Researcher: A tryptophan stands on a helix at this site, near a proline, an aspartate and an arginine. The target is a bacterial DUF433 domain-containing protein, possibly just one domain of it: MKGARTMQAVASWISKKADRCGGDACIRDTRIPVWVLVGYRRLGTTDHEILRAYPTLLAGDLEAAWDYLAKNPEEIATAIRENQEGADGFVE

The starting design is a 75-residue helical minibinder: PMSKEEAEKEFEEISEYAREFLERPDLTIEEKEKEVEEWKKKLKEVAGEPPLAARIIHFIYLINNQIKKKKAENQ

Structure prediction before any mutation:
């Protein structure tokens, strides 16, 4: 297996800190949740378009987001559903 | 229909407004709820531009997180 990494490719991680996105999985120390990025992808937005729209993102961030989605599909699907279908939220 | 350049410019404008709004320390729950309702109306207007719709949904999500936090503090 080739372990050759290009330059500074991997500085990406997923965090779940309550003070950033209410505990949802987010990119590094940003306030960009994985479910938001997956939402863009579902709508047909390409990786290049996402990176252009969010200049603070690195290409490796999207790779981390897609890996997270692959490992946590129900978590991400639930987050998307809650935020798109019930814009007011259902928490009382 | 909006050109790509127009959509990208509006995306940047929404993003900058969102950053400033979310950093304001003294907004009440009612003011935040009013903002959410205005952005839901905007969301309907841009439904044909998926990146703008997703940007607005993201902003609403972040405002709602602030509202939930403030409500929990008031209990």
């Amino acid at each position: 297996m080739k372990g050759a990494r290009t330059m500074q490719a991997v500085a990406s991680w997923i965090s779940k800190k309550a003070d950033r996105c209410g505990g949802d999985a987010c990119i590094r120390d940003t306030r960009i949740p994985v479910w938001v990025l997956v939402g863009y992808r579902r709508l047909g937005t390409t990786d290049h378009e996402i990176l252009r729209a969010y200049p603070t993102l690195l290409a490796g961030d999207l790779e981390a987001a897609w890996d997270y989605l692959a490992k946590n599909p129900e978590e991400i699907a639930t987050a998307i559903r809650e935020n798109q279908e019930g814009a007011d939220g259902f928490v009382e | 229909p909006m050109s790509k350049e127009e959509a990208e410019k509006e995306f940047e404008e929404i993003s900058e407004y969102a950053r400033e709004f979310l950093e304001r320390p003294d907004l009440t729950i009612e003011e935040k709820e009013k903002e959410v309702e205005e952005w839901k109306k905007k969301l309907k207007e841009v439904a044909g531009e998926p990146p703008l719709a997703a940007r607005i949904i993201h902003f609403i999500y972040l405002i709602n997180n602030q509202i939930k936090k403030k409500k929990a503090e008031n209990q």

Modeller: That tryptophan is the target's Trp35, and it faces the binder's third helix. All structures and binding outcomes here are computed estimates, and none has been measured.

Researcher: Valine in place of the binder's Ile57 and arginine in place of its Tyr61: keep or toss?

Modeller: Toss; predicted binding is far worse. Both original residues lie against the target's Trp35, and Tyr61 also hydrogen-bonds to Asp24 and the Cys21 backbone. The mutant has no reliable pose. Losing the ring may matter, but so may shortening Ile57.

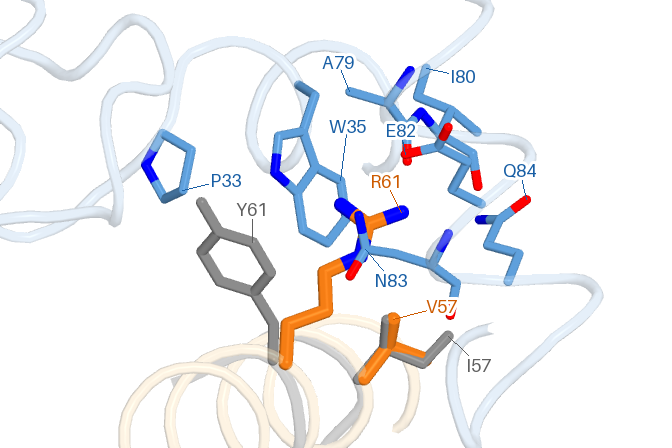
Arg61 and Val57 overlaid on the earlier pose near Pro33, Trp35 and Asn83, with old side chains gray, new ones orange and target residues blue. Dashes in these pictures mark polar contacts in a single prediction; only those that persist from model to model count as bonds in the text.

Researcher: Hypothetically, would phenylalanine in place of His58 make binding worse or better?

Modeller: Worse, by prediction, with no dependable pose. His58 rests on the target's Ile32, Pro33 and Val36 and hydrogen-bonds to Tyr54 and the Arg31 backbone. Phenylalanine offers a ring without the nitrogens, so those bonds probably matter.

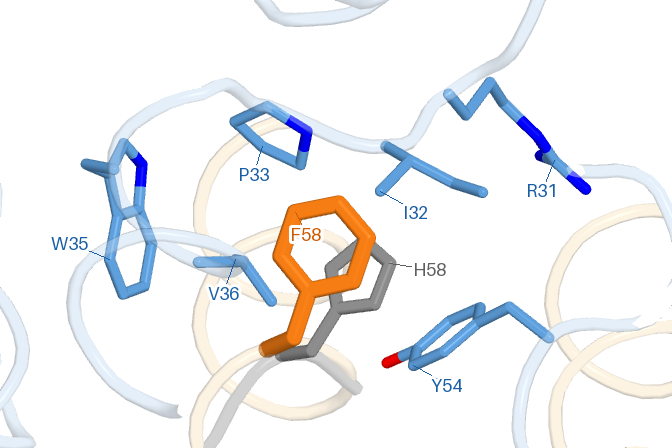
Phe58 overlaid on the earlier pose beside Arg31, Pro33 and Tyr54.

Researcher: Could leucine in place of Lys40, with isoleucine in place of Tyr61, weaken the interaction?

Modeller: Yes, it likely weakens it greatly, and the pose becomes uncertain. Lys40, on the second helix, forms a salt bridge with the target's Asp88. Neither that bridge nor Tyr61's hydrogen bonds can be made by a hydrocarbon side chain; either loss could be responsible.

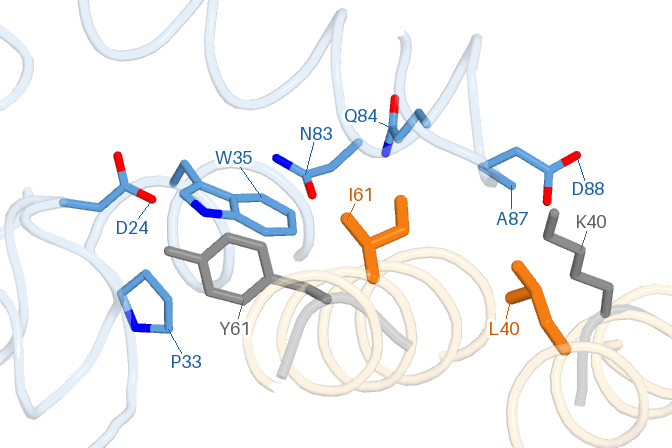
Ile61 and Leu40 overlaid on the earlier pose near Asp24, Trp35 and Asp88.

Researcher: Tyrosine in place of Lys4 and glutamate in place of His58: keep or toss?

Modeller: Toss; modelled binding worsens, with no trustworthy pose. Lys4 has no stable partner on the target at this stage, so I suspect position 58, where glutamate brings a negative charge and no ring. The two mutations aren't separated, though.

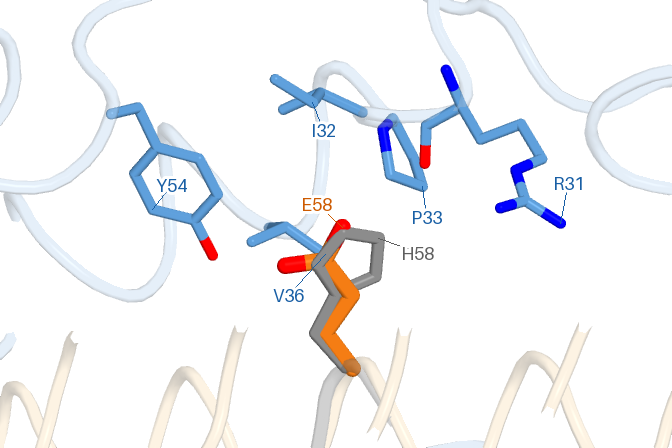
Glu58 overlaid on the earlier pose beside Arg31, Val36 and Tyr54.

Researcher: Would phenylalanine in place of Pro51 make this binder worse or better?

Modeller: Far better, as computed, and this mutant becomes the incumbent. Pro51, early in the third helix, only grazes the target's Tyr40. Phenylalanine reaches both Tyr40 and Ala53, plausibly burying hydrophobic surface that proline leaves open.

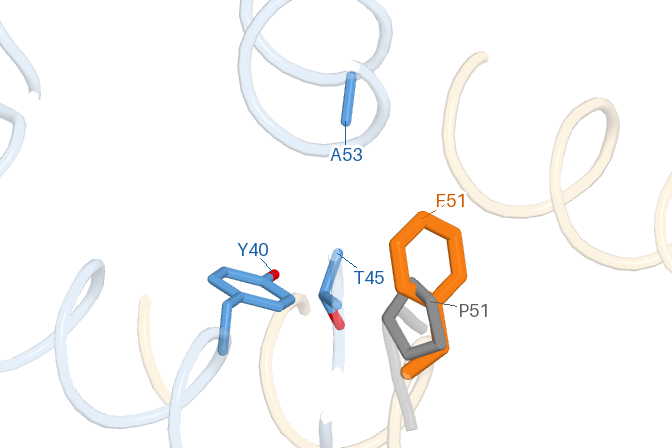
Phe51 replacing proline near Tyr40, Thr45 and Ala53.

Researcher: Could aspartate in place of Glu8 weaken the interaction?

Modeller: Unlikely; it should stay similar, so the incumbent stands. The shorter acid, on the first helix, keeps the salt bridge with the target's Arg52, although the binder's Lys4 now sits near that like charge.

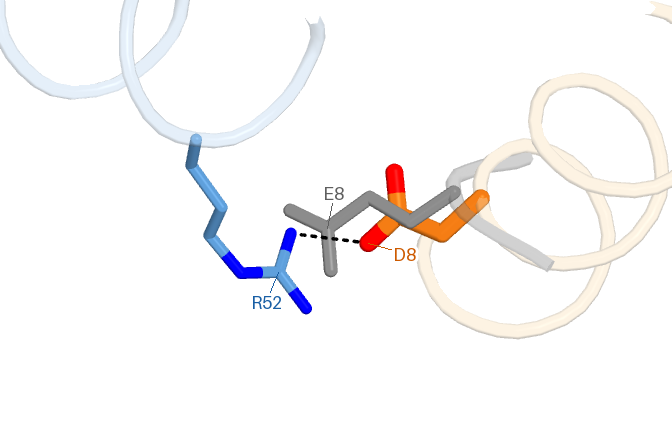
Asp8 replacing glutamate beside Arg52.

Researcher: Tryptophan in place of Tyr61 and leucine in place of Asn65: keep or toss?

Modeller: Either; predicted binding is about the same, and neither is carried forward. Trp61 still hydrogen-bonds to the target's Asp24 and adds packing on Asp24 and Arg31, but gives up Asn83 and the Cys21 backbone bond. Leu65 settles against Cys21, while the binder's Leu22 leaves Arg31. Gains and losses may cancel.

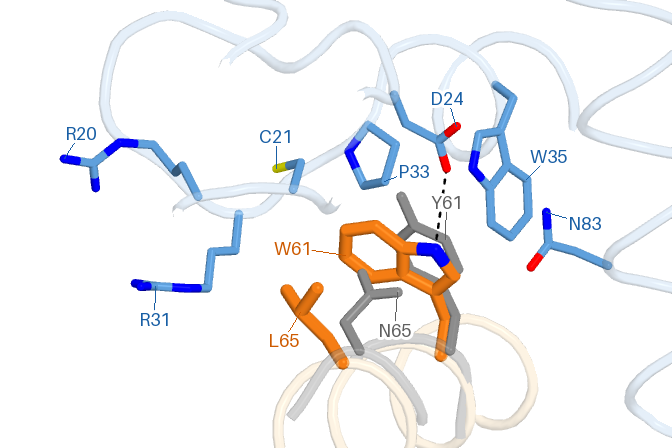
Trp61 and Leu65 near Cys21, Asp24, Arg31 and Trp35.

Researcher: Would phenylalanine in place of His58, with tryptophan in place of Tyr61, be worse or better?

Modeller: Far worse in the prediction, with no convincing pose. Phe58 is already unfavorable alone, whereas Trp61 is tolerated alongside Leu65, so the missing histidine hydrogen bonds are the likelier cause.

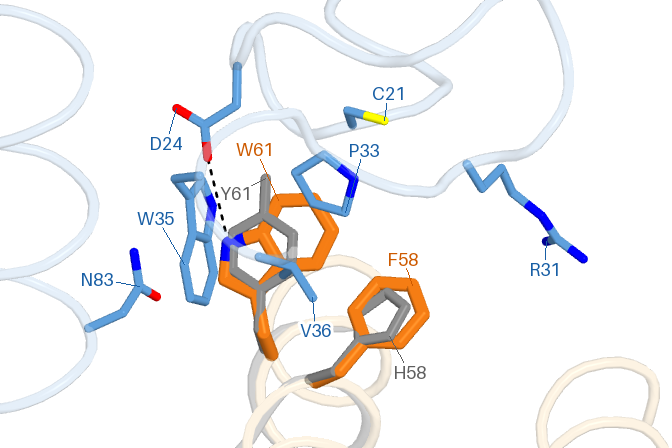
Trp61 and Phe58 near Asp24, Arg31, Pro33 and Trp35.

Researcher: Could tyrosine in place of Leu43, with tryptophan in place of Phe51, weaken the interaction?

Modeller: Yes, it likely does. Tyr43 keeps leucine's contacts with the target's Ala87 and Phe90, but Trp51 holds Tyr40 and loses Ala53. The binder's Lys40 also loses its bonds to Gly86 and Asp88. Either larger ring might shift the fit.

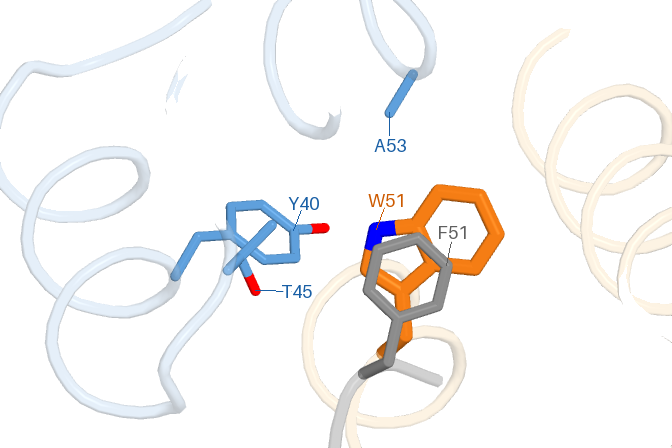
Trp51 replacing phenylalanine near Tyr40, Thr45 and Ala53.

Researcher: Lysine in place of Ala53 and glutamate in place of Arg55, both in the binder: keep or toss?

Modeller: Toss; computed binding is far worse. Lys53 only brushes the target. Glu55 hydrogen-bonds to the target's Tyr54, but position 55's backbone bond to Tyr40 goes, as do His58's bond to Tyr54 and Lys40's bonds. Glutamate may be competing with the histidine, though Lys53 could contribute.

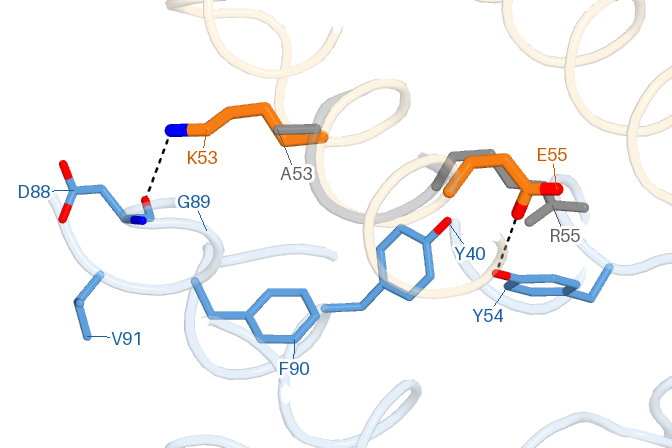
Glu55 and Lys53 near Tyr40, Tyr54, Asp88 and Phe90.

Researcher: Would isoleucine in place of Lys40, with threonine in place of Pro50, be worse or better?

Modeller: Far worse, by prediction. Isoleucine cannot replace lysine's salt bridge to the target's Asp88 or its hydrogen bond to the Gly86 backbone. Thr50 still meets the target's Leu43, but the binder's Leu22 and Leu62 both leave Arg31. Losing the lysine is a plausible cause, though not isolated.

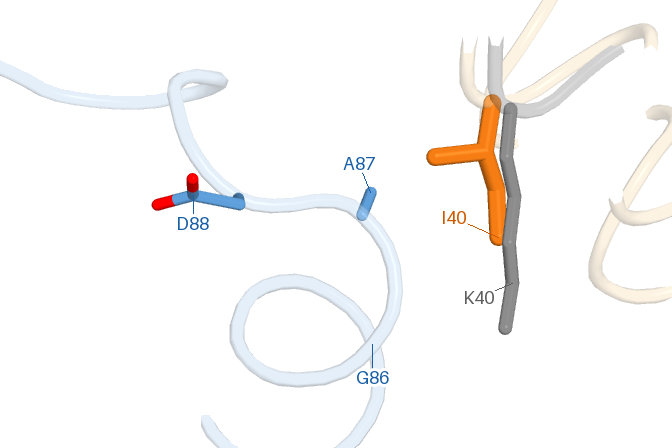
Ile40 replacing lysine near Gly86, Ala87 and Asp88.

Researcher: Could methionine in place of Ile57, with isoleucine in place of Tyr61, weaken the interaction?

Modeller: Yes, likely by a lot, and no pose is reliable. Ile57 normally fits against the target's Trp35, Ala87 and Phe90. Methionine may fit less snugly, and position 61 again lacks a hydrogen-bonding ring.

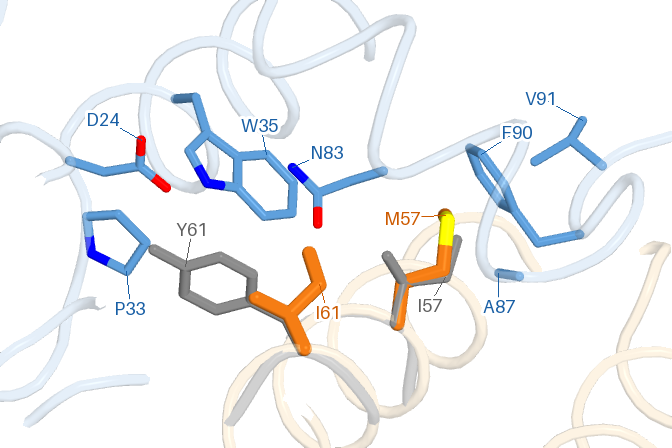
Met57 and Ile61 overlaid on the earlier pose near Asp24, Trp35 and Phe90.

Researcher: Tryptophan in place of Tyr61 and isoleucine in place of Leu62: keep or toss?

Modeller: Keep; predicted binding improves, and both join Phe51 in the incumbent. Trp61 spreads across the target's Cys21, Asp24, Cys26, Arg31, Pro33 and Trp35, retaining the Asp24 hydrogen bond. Ile62 stays on Arg31, and the binder's Lys69 reaches Asp19, though Lys40 loses its salt bridge. Since Trp61 with Leu65 gives no gain, the credit belongs to this pair.

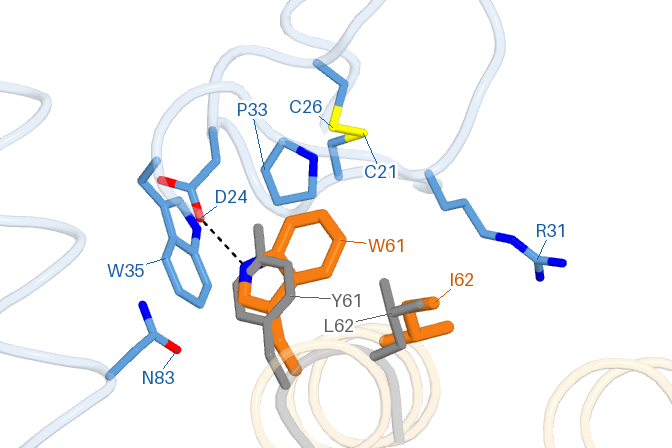
Trp61 and Ile62 near Asp24, Cys26, Arg31 and Trp35.

Researcher: On this incumbent, would aspartate in place of Glu8 be worse or better?

Modeller: Neither, as modelled, so Glu8 stays. This time the bridge to the target's Arg52 disappears, along with one between the binder's Lys4 and the target's Glu49. These charge pairs seem to contribute little.

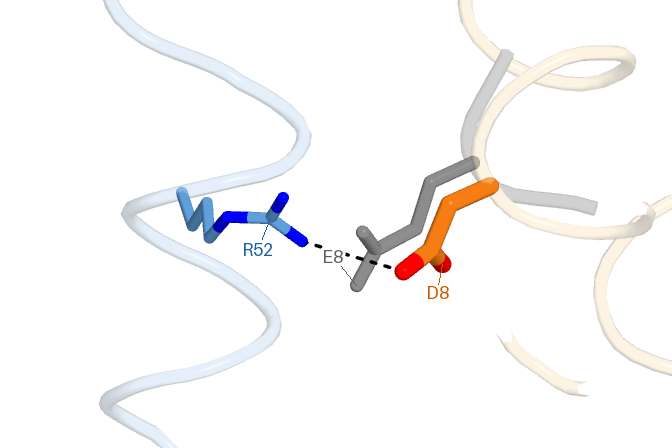
Position 8, glutamate to aspartate, with Arg52.

Researcher: Could glycine in place of Ala47, with leucine in place of Ile62, weaken the interaction?

Modeller: Yes, it likely weakens it sharply. Loop position 47 has no lasting target contact either way, and Leu62 still touches the target's Arg31. The binder's Ile57 leaves Ala87 and Lys69 leaves Asp19, while Lys44 gains a bridge to Asp88. The contacts don't explain so large a drop; glycine might loosen the loop.

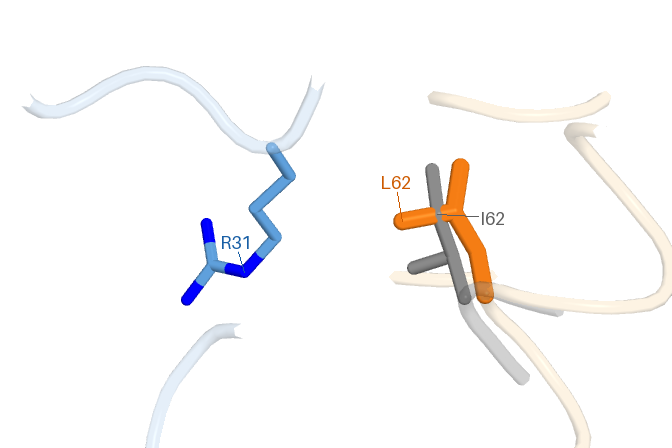
Leu62 replacing isoleucine beside Arg31.

Researcher: Alanine in place of Ile62 and aspartate in place of Asn65: keep or toss?

Modeller: Toss; predicted binding is far worse. Asp65 gains a salt bridge to the target's Arg31 and a hydrogen bond to the Gly22 backbone. However, Ala62 falls short of Arg31, Trp61 stops packing on Asp24, and the binder's Lys69 approaches Arg31's like charge. The new polar bonds apparently cannot compensate.

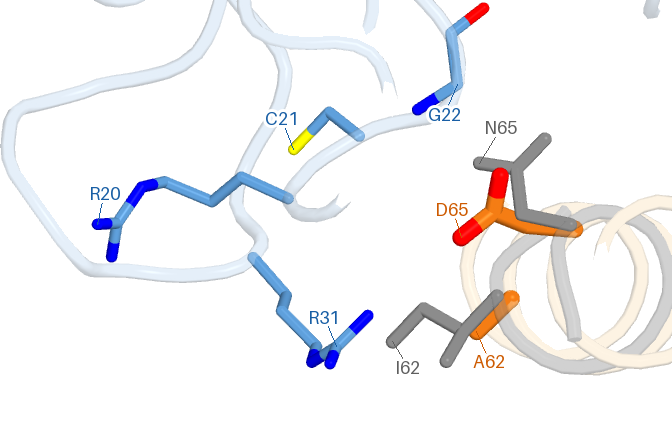
Asp65 and Ala62 near Cys21, Gly22 and Arg31.

Researcher: Which design comes out best overall?

Modeller: The one with Phe51, Trp61 and Ile62, predicted to bind far better than the start and with a confident interface: PMSKEEAEKEFEEISEYAREFLERPDLTIEEKEKEVEEWKKKLKEVAGEPFLAARIIHFIWIINNQIKKKKAENQ

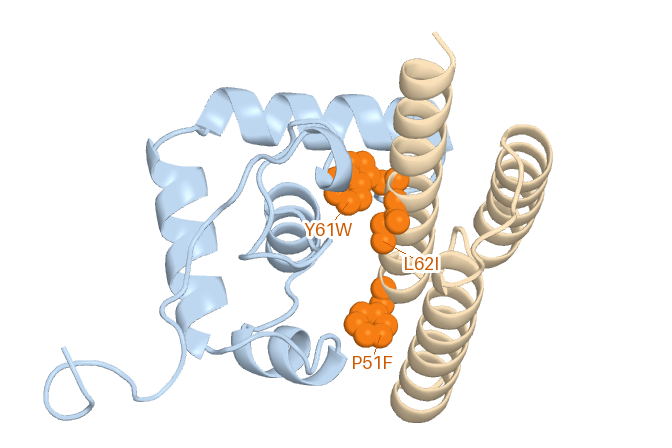
The whole final complex, target pale blue and binder pale orange, with side chains that differ from the start as orange spheres.

Researcher: What does this target want from a binder?

Modeller: The predictions favor a third helix that combines packing with well-placed hydrogen bonds. That means phenylalanine at 51 against the target's Tyr40, isoleucine at 57 against Trp35, and histidine at 58 bonding to Tyr54 and the Arg31 backbone. Position 61 suits an aromatic side chain that can donate a hydrogen bond to Asp24, preferably tryptophan paired with isoleucine at 62 against Arg31. The binder's Phe11 and Ala54 also cover Tyr40, but are untested.

The predictions argue against phenylalanine at 58 and, from combined mutations only, against acids at 55 or 58, arginine or isoleucine at 61, aliphatic replacements for Lys40, and alanine at 62. They favor preserving the central packing and hydrogen bonds over adding salt bridges at the rim.